# Reading a nanobody interface on the KefB RCK domain

The target is the RCK N-terminal domain of the putative K(+) efflux antiporter KefB from Alkalimonas amylolytica: QQHVVIAGFGRIGQGVAQFLQKEQVPYIGLDLDAARVKNARLADVPVFYADSTDPDTLIAVGLAKARLLVISHEDLSAALTTLRHARTLHPDLPVIVRTRDESHVAELRQAGATEVIP

The starting binder is a 123-residue nanobody: EVQLVESGGGLVQAGGSLRLFCAASGFTSDSNNDSWLRQAPGKRREWVALIDSDGDTYYADSVKDRFTISRDNAKNTVSLQMNSLKPEDTAIYFCARVVIKEDGPFLSIKKYWGQGTQVTVSS

The two are predicted to dock like this:
């Protein structure tokens, strides 16, 4: 509760997690890369093997009671799908999307992102 | 052994109503997140409705105000009441259950699926 949900736990997501841990902000990570999840679990990092484009997964990790969602998917389609479900499940939740470039910023804002950070 | 079994599908005229049921058995957790999804021919699976462990409900925009998800914990069933049906609602409907399981010092998310029930809405 009042935690941050990080969808995508690659380089960008791990960087967000390191910052949140330093600031003592609770978080949960989601990723579909089994090796990445295994490594995180061995280091006592709270990452679940889960598909963030699935709204019942988002609810299971407590999105309805989260303070922030960070989407760091490399795949735009996955990011848009996750964002749309998050807005359906929690209309007022702040959502930050981390992207590699600026080419899709308007599209992500139109889909409901609070901030888009390249 | 856990199992989800859908029933209640069939053929219905546009504008009509249909109620789907999902019988859950073999589950030991009472902290369950249940959902209905659907897949039309040649299309990707899409979620339709969700009821979380606290009983709060959520709906896809395409079905909002027409479909109602509910859960009867005493009967261990999840239902989907579908009103004002349209031809585009034609699909195989699946129920799904998500539980959080402890696996030693780790937590994992486990998702279970039924085999689906066909809903066909004719014009």
């Amino acid at each position: 509760q009042q935690h941050v949900v990080i969808a995508g736990f690659g380089r960008i997501g791990q960087g967000v997690a390191q910052f949140l841990q330093k600031e003592q902000v609770p978080y949960i990570g989601l990723d579909l890369d089994a090796a990445r999840v295994k490594n995180a679990r061995l280091a006592d990092v709270p990452v679940f093997y889960a598909d963030s484009t699935d709204p019942d997964t988002l609810i299971a990790v407590g999105l309805a009671k989260a303070r922030l969602l960070v989407i760091s998917h490399e795949d735009l389609s996955a990011a848009l799908t996750t964002l749309r479900h998050a807005r359906t499940l929690h209309p007022d939740l702040p959502v930050i999307v981390r992207t590699r470039d600026e080419s899709h910023v308007a599209e992500l804002r139109q889909a409901g992102a609070t901030e888009v950070i390249p | 052994e856990v199992q989800l079994v859908e029933s209640g599908g069939g053929l219905v005229q546009a504008g009509g109503s249909l109620r789907l049921f999902c019988a859950a058995s073999g589950f030991t957790s009472d902290s369950n997140n249940d959902s209905w999804l659907r897949q039309a021919p040649g299309k990707r699976r899409e979620w339709v409705a969700l009821i979380d462990s606290d009983g709060d409900t959520y709906y896809a925009d395409s079905v909002k105000d027409r479909f109602t998800i509910s859960r009867d914990n005493a009967k261990n069933t999840v239902s989907l009441q579908m009103n004002s049906l349209k031809p585009e609602d034609t699909a195989i409907y699946f129920c799904a259950r998500v539980v959080i399981k402890e696996d030693g010092p780790f937590l994992s998310i486990k998702k279970y699926w039924g085999q689906g029930t066909q809903v066909t809405v004719s014009s």

The site spans a target strand carrying Phe48 and Tyr49, a helical patch around Ile59 and Ala60, and the acidic pair Asp54 and Asp56. The binder's CDR3 lies against the strand, CDR2 covers target Ile59, and binder Ser35 and Lys111 meet the acidic region. Numbering is sequential along each chain and follows no antibody scheme.

All structures and outcomes here come from computation rather than experiment. Each variant is built on and compared with the reference, the best design so far.

## 1. Tyr58 to Ile, Phe106 to Asp, Lys111 to Arg

Does this variant bind better or worse than the starting design? Worse; predicted binding drops.

In the reference, binder Tyr58 rests on target Ile59 and Leu89, Phe106 on target Arg41, and Lys111 pairs with target Asp54 and Asp56. The variant cannot be placed reliably, so no single substitution can be blamed. The starting design stays.

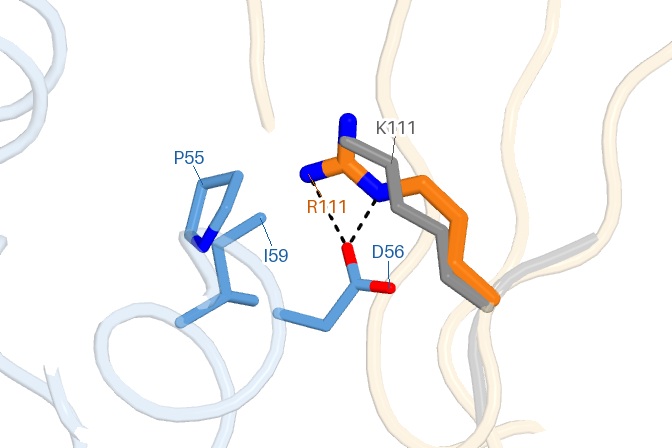
Lys111 to Arg near target Pro55, Asp56 and Ile59, with the old binder overlaid on the new pose, the old side chain gray, the new one orange and target residues blue. Throughout, dashed lines are the polar contacts of just the one model drawn; some don't hold up in repeat predictions, and the text doesn't count them.

## 2. Leu50 to Tyr, Tyr58 to Leu

What is the predicted effect on binding? Decline.

Both original binder residues touch target Ile59. A bulky ring at 50 and a smaller side chain at 58 may fit that patch poorly, but the new pose is too uncertain to tell. Neither is kept.

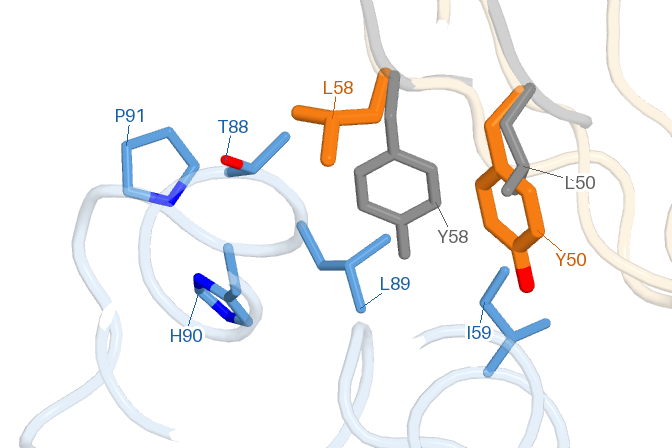
Leu50 to Tyr and Tyr58 to Leu, overlaid near target Ile59, Thr88 and Leu89.

## 3. Asp52 to Leu, Lys111 to Phe

Do these substitutions give better affinity than the reference has? No, predicted affinity is poorer.

Binder Asp52 only grazes target Ile59, whereas Lys111 forms salt bridges with the target's acidic pair. Phenylalanine cannot supply that charge, a plausible cost, although no dependable pose confirms it. The reference stands.

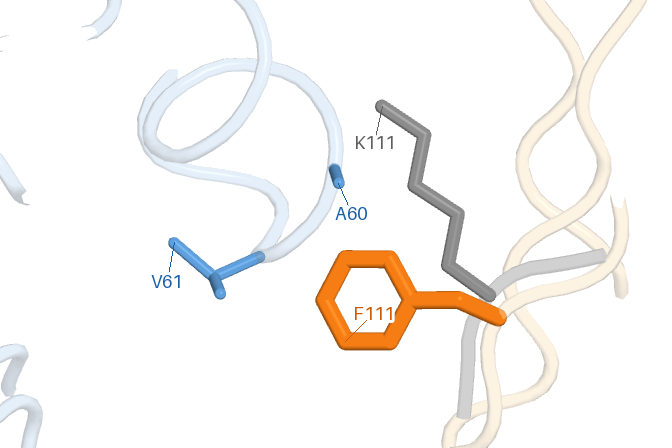
Lys111 to Phe, overlaid near target Ala60 and Val61.

## 4. Asn33 to Val

Is binding better or worse with valine here? Far better; predicted binding improves greatly.

Binder Asn33, in CDR1, only brushes target Ile59 and Ala60. Valine settles against both and against target Asp56, while binder Leu50 gains contact with target Pro55. A compact, nonpolar side chain probably suits this largely hydrophobic spot better than an amide that prefers water. This variant becomes the reference.

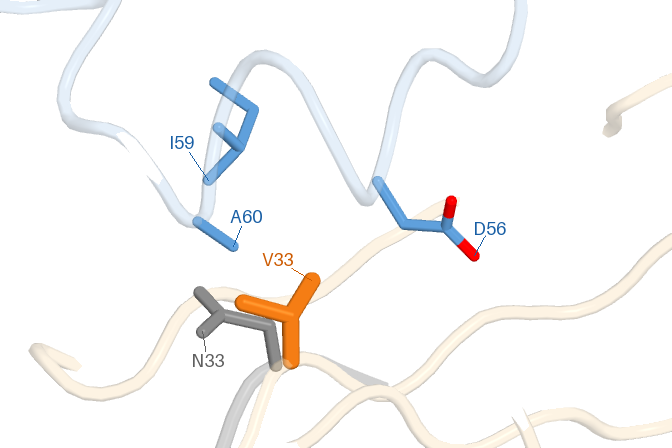
Asn33 to Val beside target Asp56, Ile59 and Ala60.

## 5. Lys101 to Glu, Leu107 to Pro, Ile109 to Val

What, briefly, is the predicted effect of these CDR3 substitutions? Slight improvement.

Binder Pro107 keeps leucine's contact with target Phe48 and adds target Arg41. Val109 retains target Ala50 and adds target Phe48 and Thr57. Both positions preserve their backbone hydrogen bonds to target Tyr49, while position 101 has no lasting contact before or after. Proline may steady the loop along the strand, but its share is not isolated. All three substitutions enter the reference.

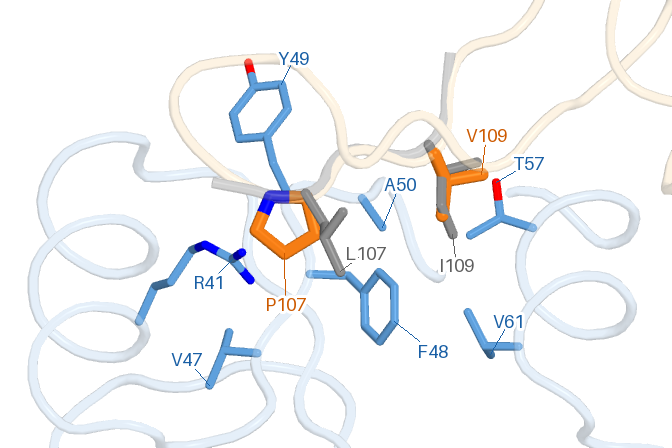
Leu107 to Pro and Ile109 to Val beside target Arg41, Phe48, Tyr49 and Ala50.

## 6. Val98 to Arg, Pro107 to Met

Does this pair raise affinity? No, it is predicted to lower it.

Binder Val98 simply leans on target Asp56. Arginine adds salt bridges to target Asp54 and Asp56 and a hydrogen bond to target Thr57, and Met107 keeps proline's contacts. Binder Lys111, however, stops packing against target Asp54. Arginine may compete with that lysine, or the loop may miss proline's stiffness. Both substitutions are dropped.

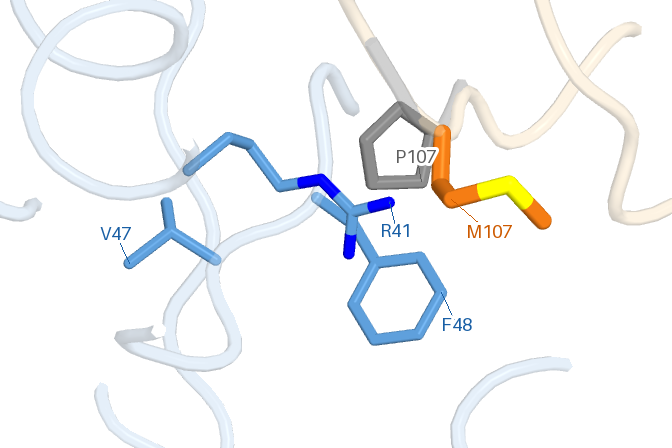
Pro107 to Met beside target Arg41, Val47 and Phe48.

## 7. Ser35 to His

Does the histidine variant hold the target more or less tightly than the reference? Far less tightly; predicted binding falls sharply.

Binder Ser35 hydrogen-bonds to target Asp56. With histidine, no trustworthy pose emerges. The ring probably needs more room than the small hydroxyl occupies. Serine stays.

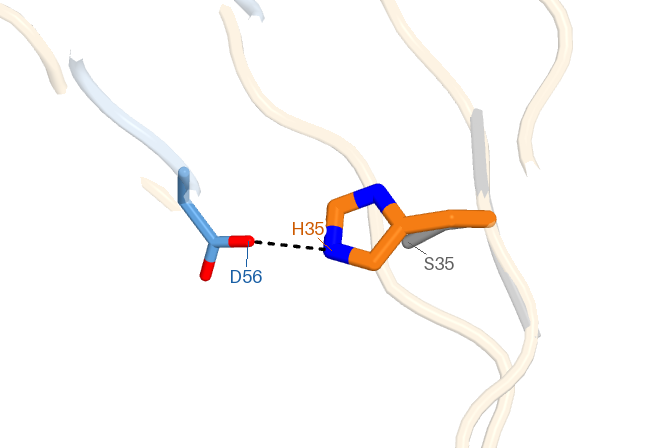
Ser35 to His, overlaid near target Asp56.

## 8. Val33 to His, Ser35 to His, Phe106 to Met

How is the predicted change in binding best summed up? Steep decline.

Binder His33 touches target Ala60 but loses valine's contacts with target Asp56 and Ile59, and His35 loses serine's hydrogen bond. Met106 meets the same target residues as phenylalanine. The binder's framework Trp47 leaves target Pro55, Thr88 and Leu89 as CDR3 gains hydrogen bonds to target Arg41, suggesting that the nanobody shifts on the site. Nothing carries forward.

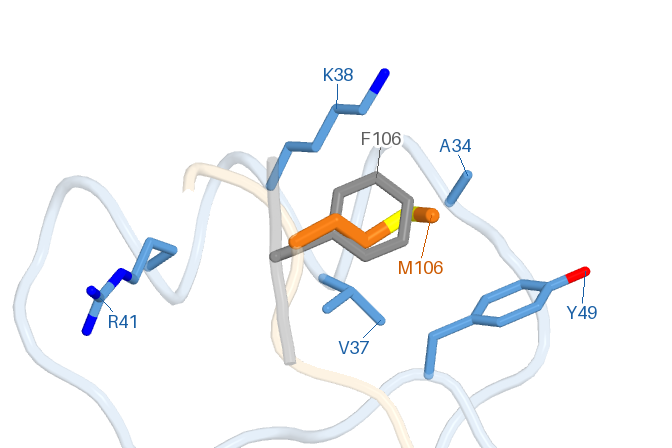
Phe106 to Met among target Ala34, Val37, Lys38 and Tyr49.

## 9. Val33 to His

Does this substitution alone improve affinity? No, predicted affinity is far poorer.

Binder His33 again keeps only target Ala60, and binder Leu50 loses target Pro55. New contacts from binder Trp47 to target His85 and from binder Tyr58 to target Ala64 do not compensate. With both asparagine and histidine trailing valine, this position appears to prefer a small hydrophobic group. Val33 stays.

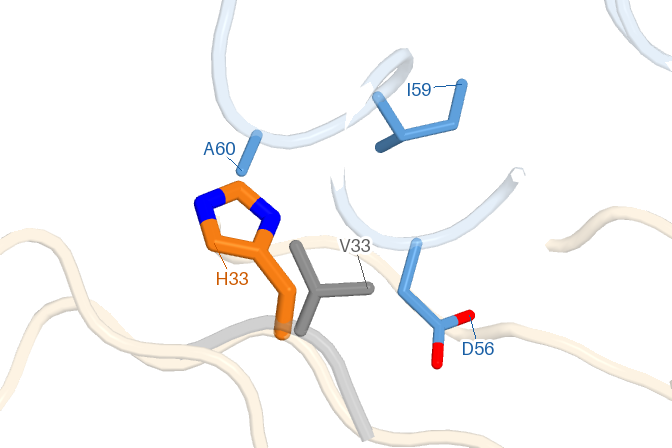
Val33 to His beside target Asp56, Ile59 and Ala60.

## 10. Tyr58 to Ile, Val109 to Tyr

Does this variant bind better or worse than the reference? Slightly better, according to the prediction.

Binder Ile58 preserves the contacts with target Ile59 and Leu89. Tyr109 gives up target Thr57 but reaches target Ala60 and Val61 while still holding the strand. Elsewhere, binder Leu50 loses target Pro55, and Asp52 eases off target Ile59. The larger ring at 109 may help by spanning strand and helix, though the two substitutions are not tested separately. Both join the reference.

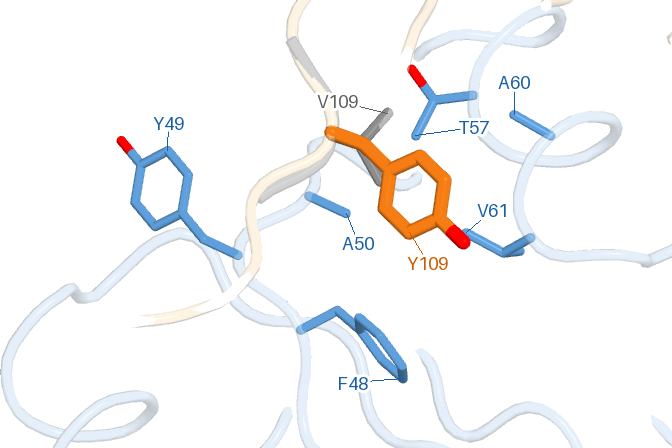
Val109 to Tyr among target Phe48, Ala50, Ala60 and Val61.

## 11. Phe106 to Met

What effect on binding is predicted? Essentially none.

Like phenylalanine, binder Met106 lies against target Ala34, Val37, Lys38 and Tyr49. A sizeable, flexible hydrophobic side chain seems able to stand in for the aromatic ring. The reference keeps Phe106.

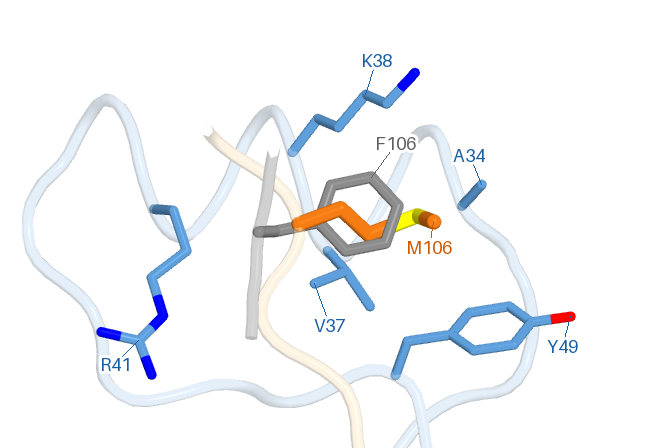
Phe106 to Met beside target Ala34, Val37, Lys38 and Tyr49.

## 12. Pro107 to Ile

Does isoleucine give better affinity than proline? No, computed affinity is poorer.

Binder Ile107 keeps target Phe48 and the backbone bond to target Tyr49 but loses target Arg41. Its neighbors change too: binder Ile100 leaves target Phe48, and Phe106 leaves target Ala34 and Lys38, although Pro105 picks up that lysine. Proline's constrained backbone may therefore help position the whole loop. It is retained.

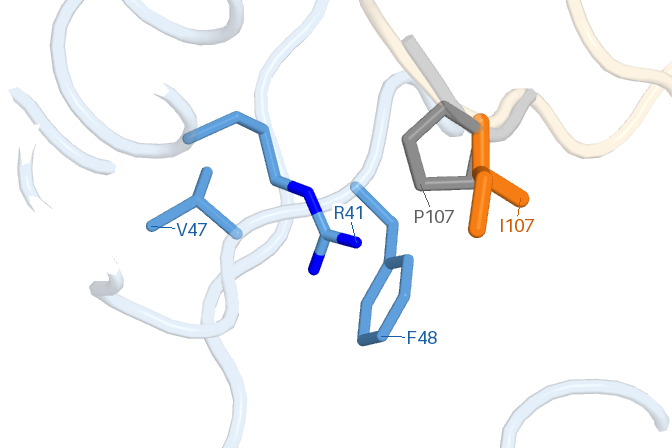
Pro107 to Ile beside target Arg41, Val47 and Phe48.

## 13. Leu50 to Ile, Asp52 to Tyr, Phe106 to Ile

Is binding better or worse with these three? Much worse; modeled binding drops steeply.

In the reference, binder Leu50 sits on target Ile59, Asp52 skims the same residue, and Phe106 covers the patch around target Val37. Branching near the backbone at 50 or 106, or added bulk at 52, could spoil the fit, but the pose is too doubtful to say which. The reference is unchanged.

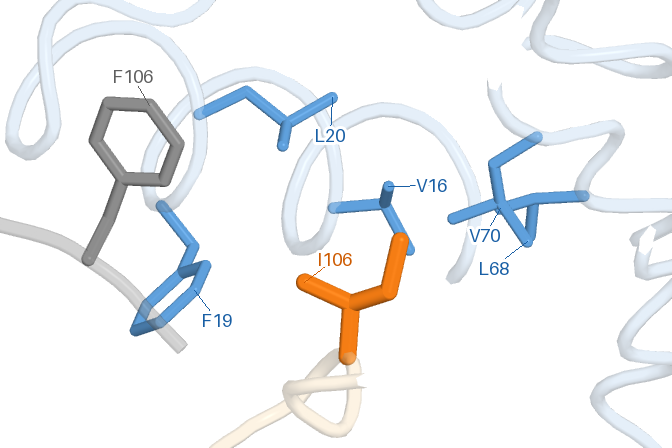
Phe106 to Ile, overlaid near target Val16, Phe19 and Leu20.

## 14. Pro107 to Ile, Tyr109 to Ile

Which word describes the expected change in binding? Decline.

Binder Ile107 keeps proline's contacts this time, while Ile109 trades target Ala60 and Val61 for Thr57. Binder Ile100 again loses target Phe48, and Phe106 loses target Lys38. Gains elsewhere, including a salt bridge from binder Glu102 to target Arg41, do not offset this. Since Ile107 alone is already unfavorable, the part played by Ile109 is unclear. Neither is adopted.

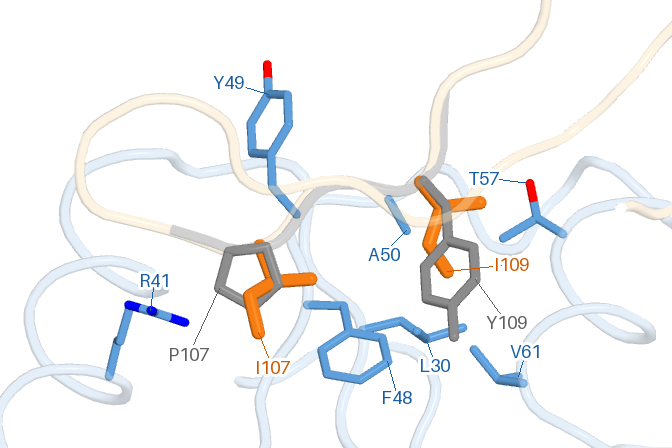
Pro107 to Ile and Tyr109 to Ile among target Arg41, Phe48, Ala50 and Thr57.

## 15. Val98 to Lys, Lys111 to His

Does this variant have better affinity than the reference? No, far poorer affinity is predicted.

Binder Val98 rests on target Asp56 and Ala60, and Lys111 bridges the target's acidic pair. Histidine is shorter than lysine and mostly uncharged at neutral pH, and a lysine at 98 may be badly placed to take over. Without a credible pose, this remains an inference. The reference holds.

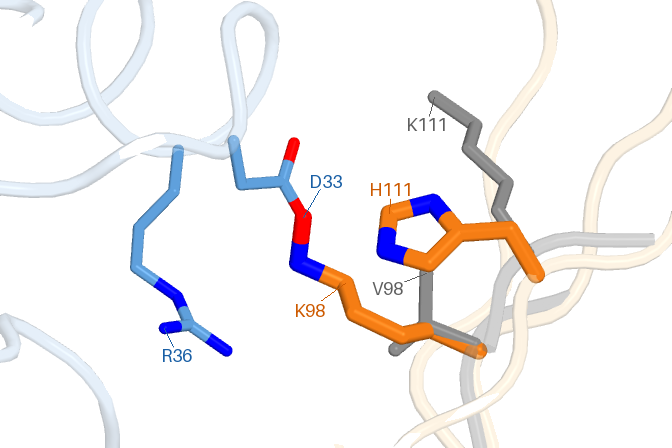
Val98 to Lys and Lys111 to His, overlaid near target Asp33 and Arg36.

## What this target wants from a binder

The best design overall is variant 10: EVQLVESGGGLVQAGGSLRLFCAASGFTSDSNVDSWLRQAPGKRREWVALIDSDGDTIYADSVKDRFTISRDNAKNTVSLQMNSLKPEDTAIYFCARVVIEEDGPFPSYKKYWGQGTQVTVSS

It carries Asn33 to Val, Tyr58 to Ile, Lys101 to Glu, Leu107 to Pro and Ile109 to Tyr. Its interface is modeled with confidence, and its predicted binding is far better than that of the starting design.

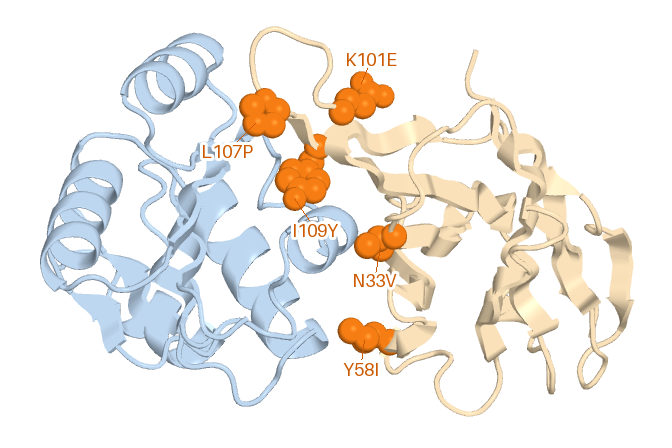
The whole final complex, with the target pale blue, the binder pale orange and side chains that differ from the start as orange spheres.

At the target's helical patch, the predictions favor a compact hydrophobic residue at binder position 33, where valine gives the only large gain, with Leu50, Ile58 and Val98 providing further nonpolar contact. At the target's acidic pair, they favor a small hydrogen-bond donor at binder position 35 and lysine at 111, although that lysine is only ever replaced alongside other residues.

Along the target strand, they favor a CDR3 that keeps its backbone bonds to target Tyr49, with phenylalanine or methionine at 106, proline at 107 and, more tentatively, tyrosine at 109.

They argue against histidine at binder positions 33 or 35, isoleucine at 107, and the tested combinations that put a positive charge at 98 or remove Lys111. Extra salt bridges do not ensure better predicted binding when existing packing is lost.